# Tuning a minibinder against holo-[acyl-carrier-protein] synthase

The target is bacterial holo-[acyl-carrier-protein] synthase: MTIFGTGIDLVEIKRFADVVDRFGERFLKRVFTESELAYCLSRPNFEMHLAARFAAKEAVSKALGTGWGSFSWRDIEVNNDPSGAPKVNLSGGAAKIFAESKGEGMLISISHTKDMAIAQAIIIKGKREEG

The starting minibinder is: DEEDEEDLARFAATSDEGKKLAVEILLGLMKKVRANGVFERLVKQKSAEFFQRAVALYEETKGLSPEEQKAAAKRLVDEMFAEVVELARRQ

A model of the two together, with the target as the first chain:
């Protein structure tokens, strides 16, 4: 297994919440897919869940190495698999960039405190169970 | 923390169309309360409950025309807003 790219991002949950409050629906629909919004809005503390996904999108963008000009936020979708583990679905421009990379898999990890959400993305090549 | 399993089960049981309607209802309510910090806090506190009610509305209205469903959704947003106003008065 070889690591081909990494990205990490930290998001202050309160500051992120202030952005959501100020810009509202337009911001949310630009950044998040319907699936992401449905999951997060169905939960208590939905802004923490949104902040965590925002951090994950940033981390993936950094791991891909091309910056946001090449694809939209919605091209990087964070969902939970049946076990509850976060997974990334790439579409559009992000999927194209990933397919052109040397990577064969994308792993993410998300954690948080009361105040901060942190996400890490790792692009791998080689043998690892897809999960 | 324990909400993850319950939330996952509830989310998985909800159709894509129900999720979409619930998102639009919640975003509509958030728009009505924007720039009022007390109302915003109350909506955030009740978001899971409001989401479930919005999903229930979808199940009640999925056989109706799109226009009838949209009208029902607007009524629910107005009802939820009125609840938020009443809760704020008790604060």

Every structure and binding outcome here comes from computation, and none has been measured.

## The middle helices and their connecting loop

Can S47I be regarded as beneficial? The binder's S47, on helix 3, hydrogen-bonds to the backbone of the target's R43 and rests against its F46. No, the replacement is predicted to be highly detrimental, and the starting design remains the current lead. The variant cannot be placed reliably on the target, perhaps because isoleucine has no hydroxyl to make that bond.

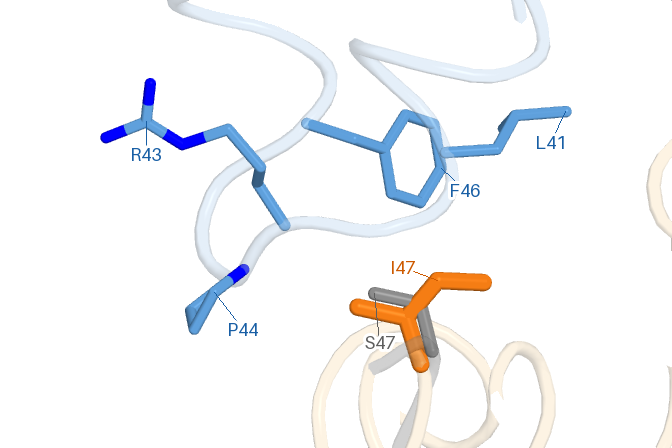
S47I is shown with the old side chain in gray, the new one in orange, and target residues L41, R43, P44 and F46 in blue. The close-ups each come from a single predicted structure, whose polar contacts are dashed; only those that persist from model to model count as bonds in the text.

On helix 2, the binder's L27 leans on the target's E25. Would L27H leave binding unaffected? No, predicted binding drops steeply, so leucine stays. No dependable bound arrangement emerges. A polar, rigid ring may be a poor substitute for leucine against the carbon stem of a glutamate.

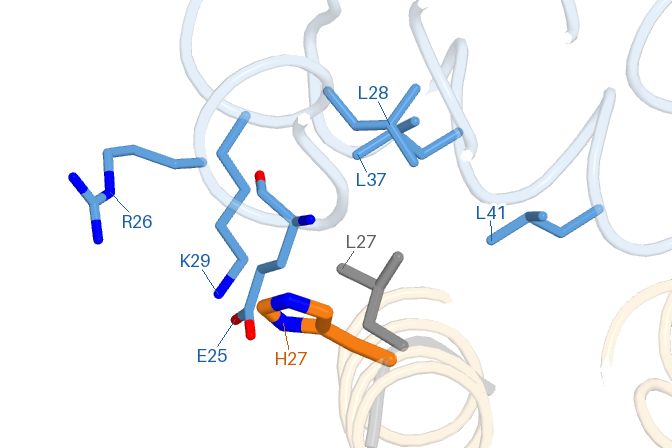
L27H is shown with target residues E25, L28, K29, L37 and L41.

The binder's F39 lies in the loop between these helices and has no lasting contact with the target. Does F39S affect binding? It seems to: predicted binding improves greatly, and this variant becomes the current lead. S39 makes no lasting contact at this step either. Elsewhere, the binder's M30 and K31 reach the target's L28 and E25, respectively, while the binder's E24 loses both a salt bridge to target K29 and an unfavorable approach to target E25. A small polar residue may let the loop seat helix 2 differently.

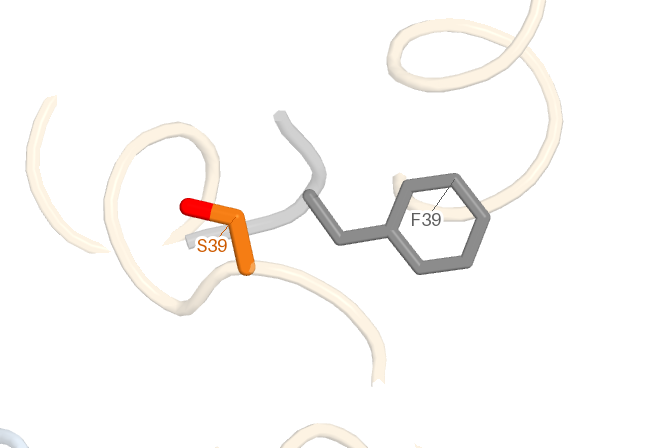
F39S is shown with no target residue near enough to draw.

In which direction does R34N push binding? The binder's R34, on helix 2, only grazes the target's D21, F23 and G24. The prediction moves sharply downward, and arginine is kept. Asparagine just brushes D21, and the binder's L27, M30 and K31 lose their respective contacts with target K29, L28 and E25, although binder V23 and L27 gain contact with target L41. The long, positive arginine may help position the helix beside this acidic stretch.

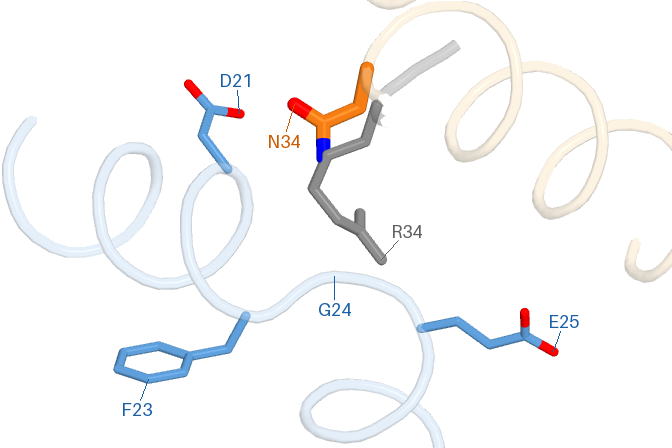
R34N is shown with target residues D21, F23, G24 and E25.

## Polar positions along helices 2 and 3

The binder's K44, on helix 3, forms salt bridges with the target's D21 and E47 and lies against its F46 and E47. What does K44A do to the interaction? Nothing notable: the modelled interaction holds, and the current lead is unchanged. Alanine still touches F46, and the binder's E40 gains a backbone hydrogen bond to D21. The salt bridges apparently bring little net benefit, as is common when water competes for the charges.

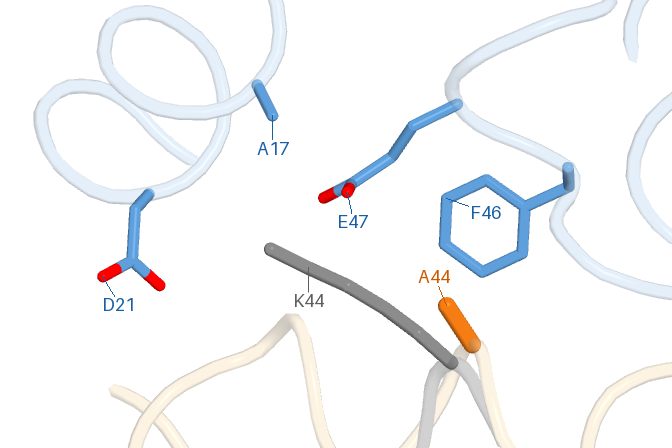
K44A is shown with target residues A17, D21, F46 and E47.

Is S47I beneficial with F39S in place? The binder's S47 still bonds to the backbone of target R43 and touches target F46. No, here the replacement is predicted to be inconsequential, and it is not carried forward. Isoleucine nestles against the target's L41, P44 and F46, while binder M30 loses target L28. In this setting, added nonpolar contact may pay for the missing hydrogen bond.

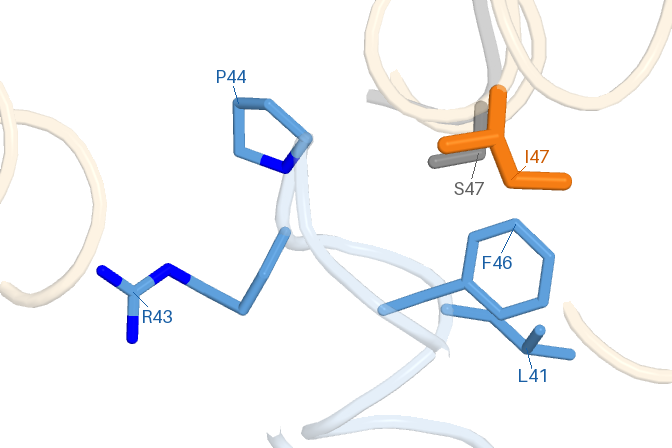
S47I is shown with target residues L41, R43, P44 and F46.

The binder's K20, on helix 2, lies alongside the target's E34. Is it true that K20H would leave binding unaffected? Yes, predicted binding is essentially the same, so lysine stays. Histidine hydrogen-bonds to E34, and the binder's E24 regains its salt bridge with target K29. These polar contacts probably earn about as much as they cost in displaced water.

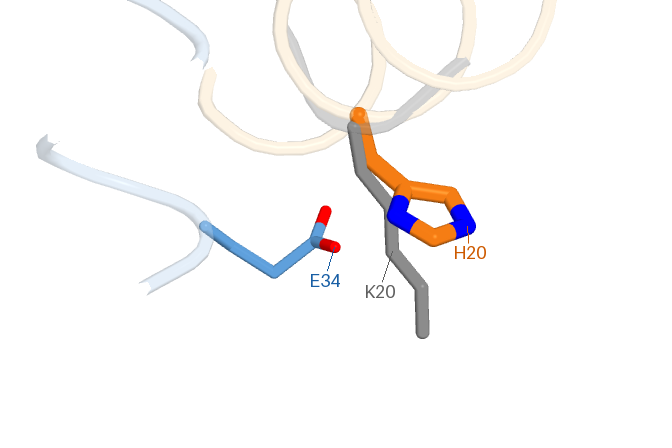
K20H is shown with target residue E34.

One turn along, the binder's E24 has no persistent partner on the target. Does E24L make a difference? It seems to: computed binding weakens severely, and the replacement is dropped. The variant finds no convincing position on the target, and the contacts do not explain why.

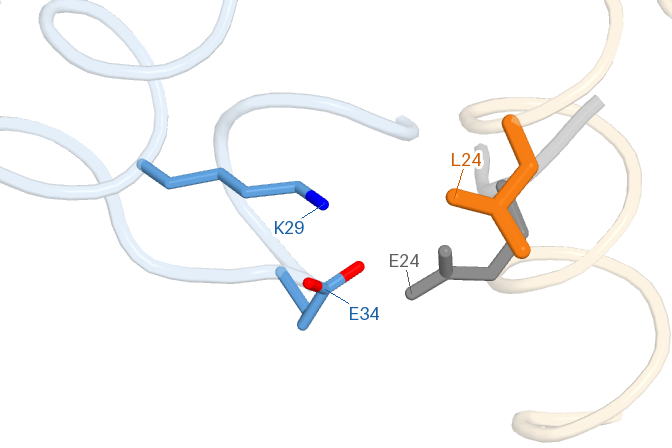
E24L is shown with target residues K29 and E34.

Which way does K44S push binding? The binder's lysine still pairs with the target's D21 and E47 and touches its F46. The prediction moves upward, making F39S+K44S the current lead. S44 keeps touching F46 and hydrogen-bonds to that residue's backbone and to E47, while its own backbone bonds to that of target N45. Binder L27 also reaches target L41. Since alanine brings no gain here, the likely advantage is a hydroxyl on a short side chain, which allows hydrogen bonding at close range.

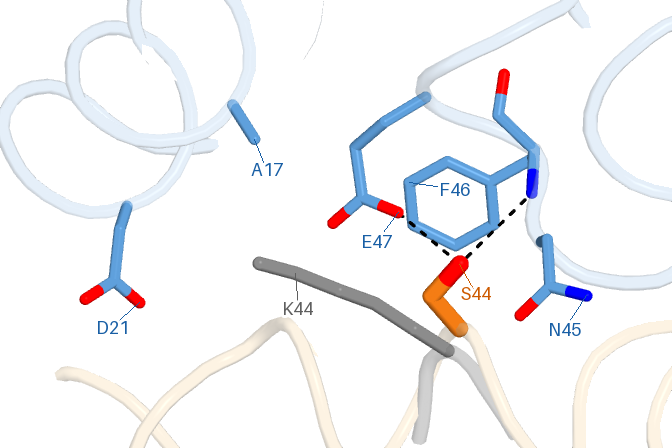
K44S is shown with target residues D21, N45, F46 and E47.

## Helix 4 and the ends of the helix 3 patch

The binder's D78 sits on helix 4, without a regular target contact. What does D78E do to the interaction? Nothing notable is predicted, and the current lead stands. Glutamate also finds no partner, so the extra length at the same charge probably goes unnoticed by the target.

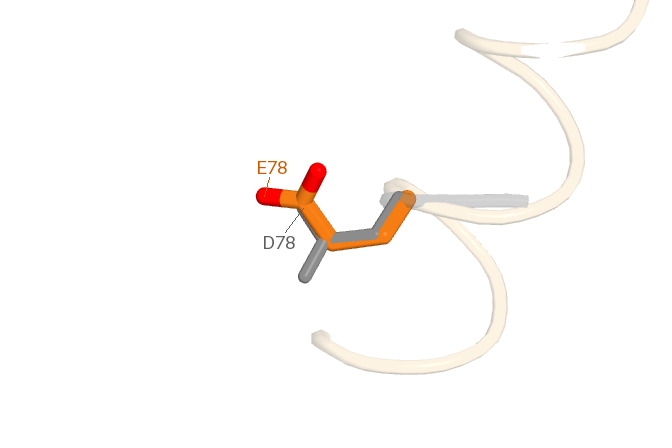
D78E is shown with no target residue near enough to draw.

At the start of helix 3, the binder's E40 touches the target's D21 and makes a backbone hydrogen bond to it, bringing two negative charges together. Can E40V be regarded as beneficial? Yes, it is predicted to help, and F39S+K44S+E40V becomes the current lead. Valine preserves the backbone bond and settles against the target's V20 and F46, while target L41 trades contact with binder L27 for M30. Relief of charge repulsion and a better nonpolar fit may both contribute.

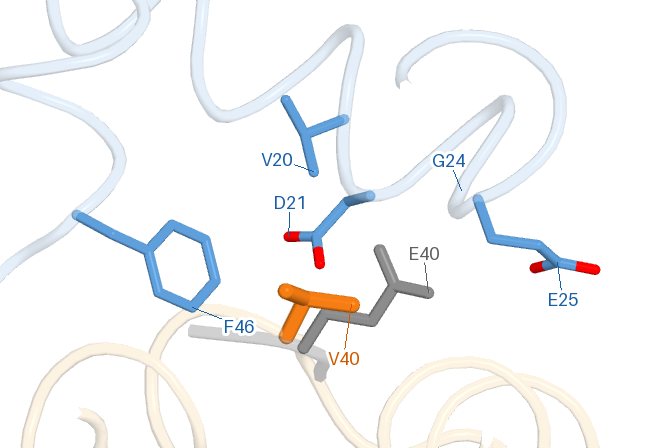
E40V is shown with target residues V20, D21 and F46.

Farther along helix 3, the binder's F51 covers the target's A38, L41 and S42. Would F51L leave binding as it is? No, predicted binding falls a long way, so phenylalanine stays. The modelled binder moves to a different site, with L51 against the target's S109, I110, S111 and I118. This suggests that the broad aromatic ring anchors the original arrangement in a way the smaller leucine cannot.

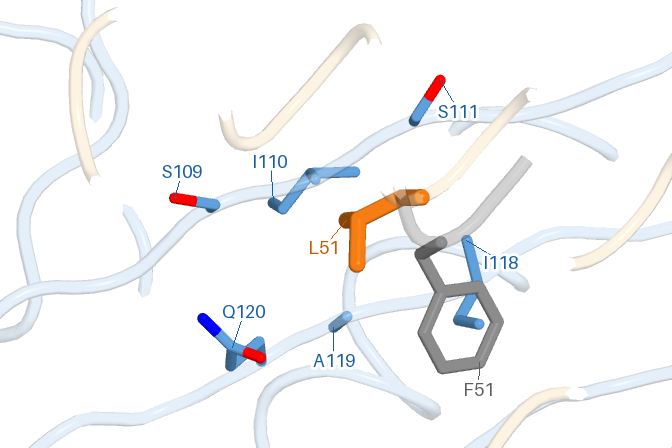
F51L is shown with target residues S109, I110, S111 and I118.

## The faces of helices 1 and 2

The binder's M30, on helix 2, fits among the target's L28, L41 and F46. Does M30F affect binding? It doesn't appear to in the prediction, and methionine is retained. Phenylalanine touches the same residues. Around it, the binder's R34 shifts from target F23 toward V20 and D21, and binder R41 reaches target A17, but binder L26 and S47 lose touch with target L41 and F46, respectively. This greasy patch seems to accept either large nonpolar side chain.

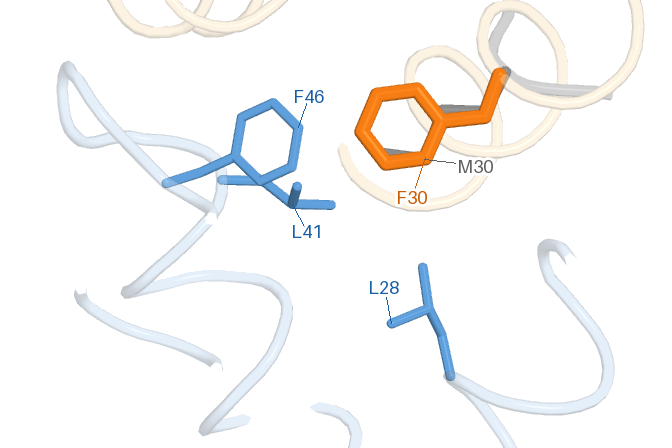
M30F is shown with target residues L28, L41 and F46.

On helix 1, the binder's F11 rests on the target's A38, Y39 and S42. In which direction does F11M push binding? Nowhere: predicted binding stays put, as does the current lead. Methionine holds no consistent contact, and binder V40 loses target V20. Despite its contacts, the F11 ring seems to contribute little.

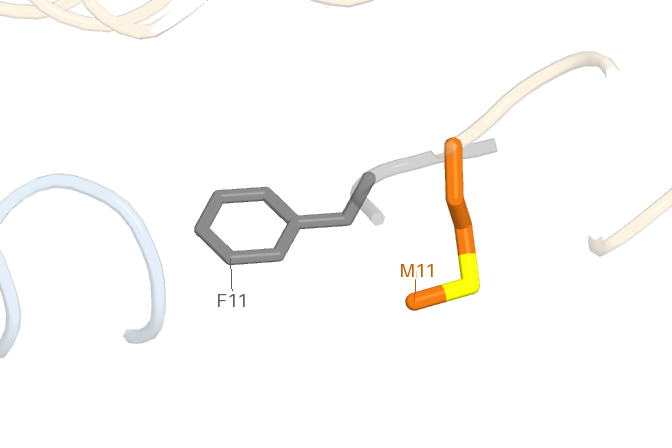
F11M is shown with no target residue near enough to draw.

What does K31Q do to the interaction, given that the binder's K31, on helix 2, lies against the target's E25? The computed interaction holds, and the replacement is not adopted. Glutamine only skims E25, and the salt bridge between binder D4 and target R43 disappears. A positive charge at position 31 looks optional.

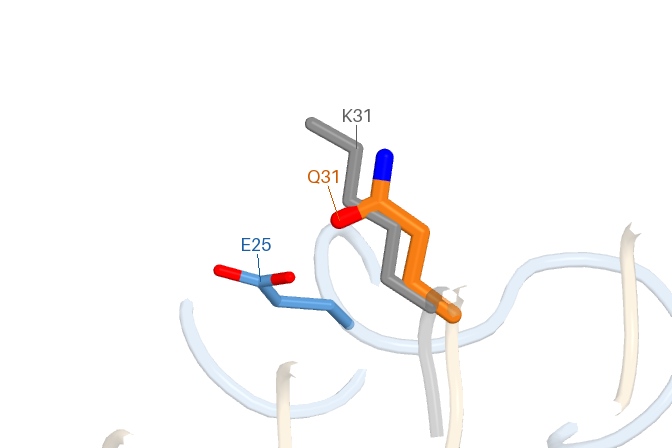
K31Q is shown with target residue E25.

Is F11D beneficial, putting a charge where the binder's ring meets the target's A38, Y39 and S42? No, it is predicted to be inconsequential, so F11 remains. Aspartate makes only glancing contact with Y39 and S42, and the binder's L8 lets go of Y39. Tolerance of both methionine and aspartate suggests that this part of helix 1 bears little load.

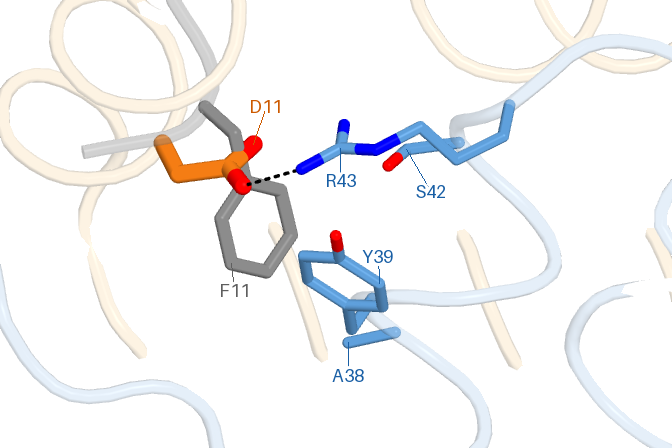
F11D is shown with target residues A38, Y39, S42 and R43.

## Around the target's R43

Near the start of helix 1, the binder's D4 forms a salt bridge with R43 in a target loop. Would D4P leave binding unaffected? Yes, predicted binding is essentially unchanged, and the current lead stands. Proline has no stable target contact, and binder L8 again loses target Y39. Proline is often tolerated in a helix's first turn, and the bridge appears dispensable.

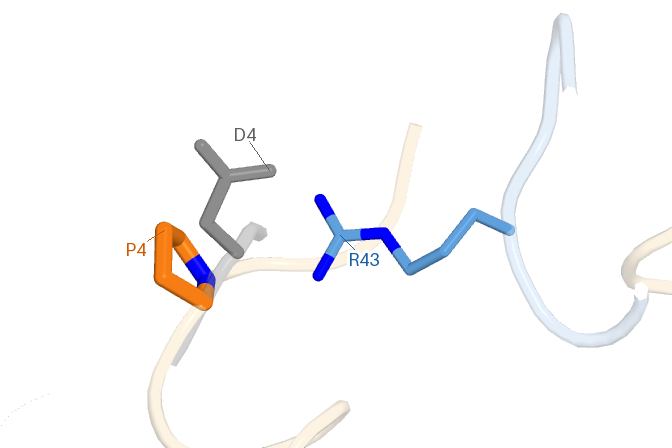
D4P is shown with target residue R43.

Does S47I affect binding once F39S+K44S+E40V is in place? The binder's S47 still bonds to the backbone of target R43 and sits against target F46. It seems to: predicted binding weakens, and serine is kept. Isoleucine touches the target's L41 and F46, but binder V40 trades target V20 and F46 for D21, and binder L27 takes over target L28 from M30. Across the three backgrounds, S47I is very harmful, neutral and harmful, so whether its bulk can make up for the lost bond probably depends on its neighbors.

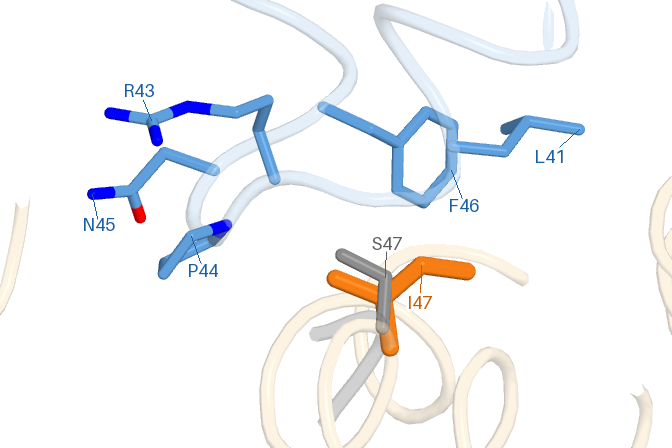
S47I is shown with target residues L41, R43, P44, N45 and F46.

Which way does D4Q push binding, when it removes the binder charge that pairs with the target's R43? Neither way: the prediction stays level, and aspartate remains. Glutamine makes only faint contact with R43, again suggesting that this salt bridge matters little.

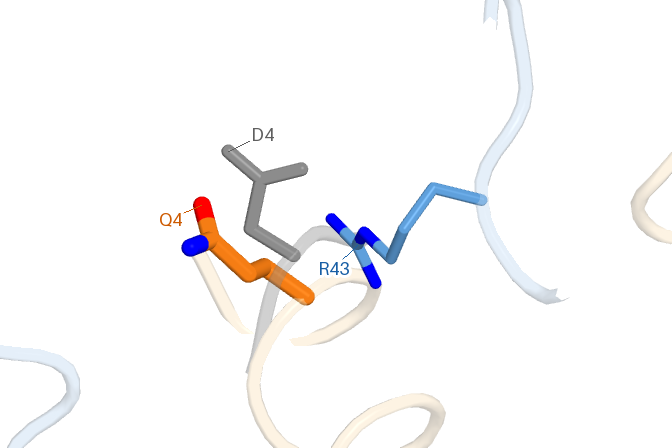
D4Q is shown with target residue R43.

## What the target surface asks of a binder

The best design overall is F39S+K44S+E40V, predicted to bind far better than the start: DEEDEEDLARFAATSDEGKKLAVEILLGLMKKVRANGVSVRLVSQKSAEFFQRAVALYEETKGLSPEEQKAAAKRLVDEMFAEVVELARRQ

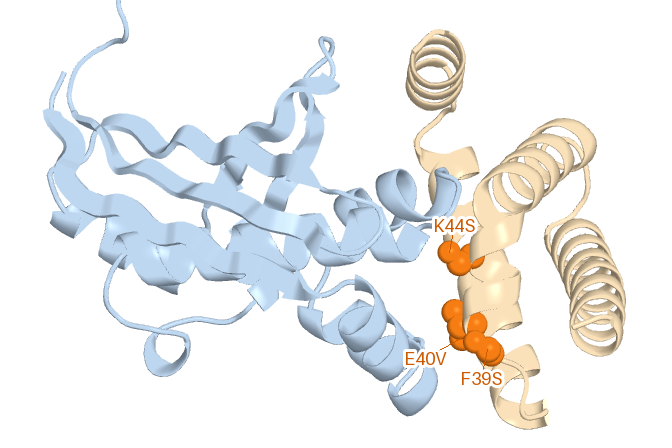
The final complex is shown with the target in pale blue, the binder in pale orange, and the side chains that differ from the start as orange spheres.

The predictions favor an interface carried by the binder's helices 2 and 3 and the loop between them. On helix 3, they favor nonpolar V40 against the target's V20 and F46, small hydroxyl-bearing S44 and S47 for bonding to the target backbone from R43 to F46, and aromatic F51 over the target's A38, L41 and S42. In the binder's loop, serine is strongly preferred to phenylalanine at 39, and in the final model it hydrogen-bonds to target D21.

On helix 2, they favor leucine at 27 and a large nonpolar residue at 30. They also favor keeping R34, which in the final model bonds to the backbone of target D21 and R22 and pairs with target E25, and keeping E24, although its role is unexplained. Binder positions 4, 11, 20, 31 and 78 tolerate the replacements tried.

The predictions argue against an acid at binder position 40 beside the target's D21, isoleucine at 47, histidine at 27, and leucine at 24 or 51. They also argue against shortening R34 to asparagine, even when its contacts look sparse.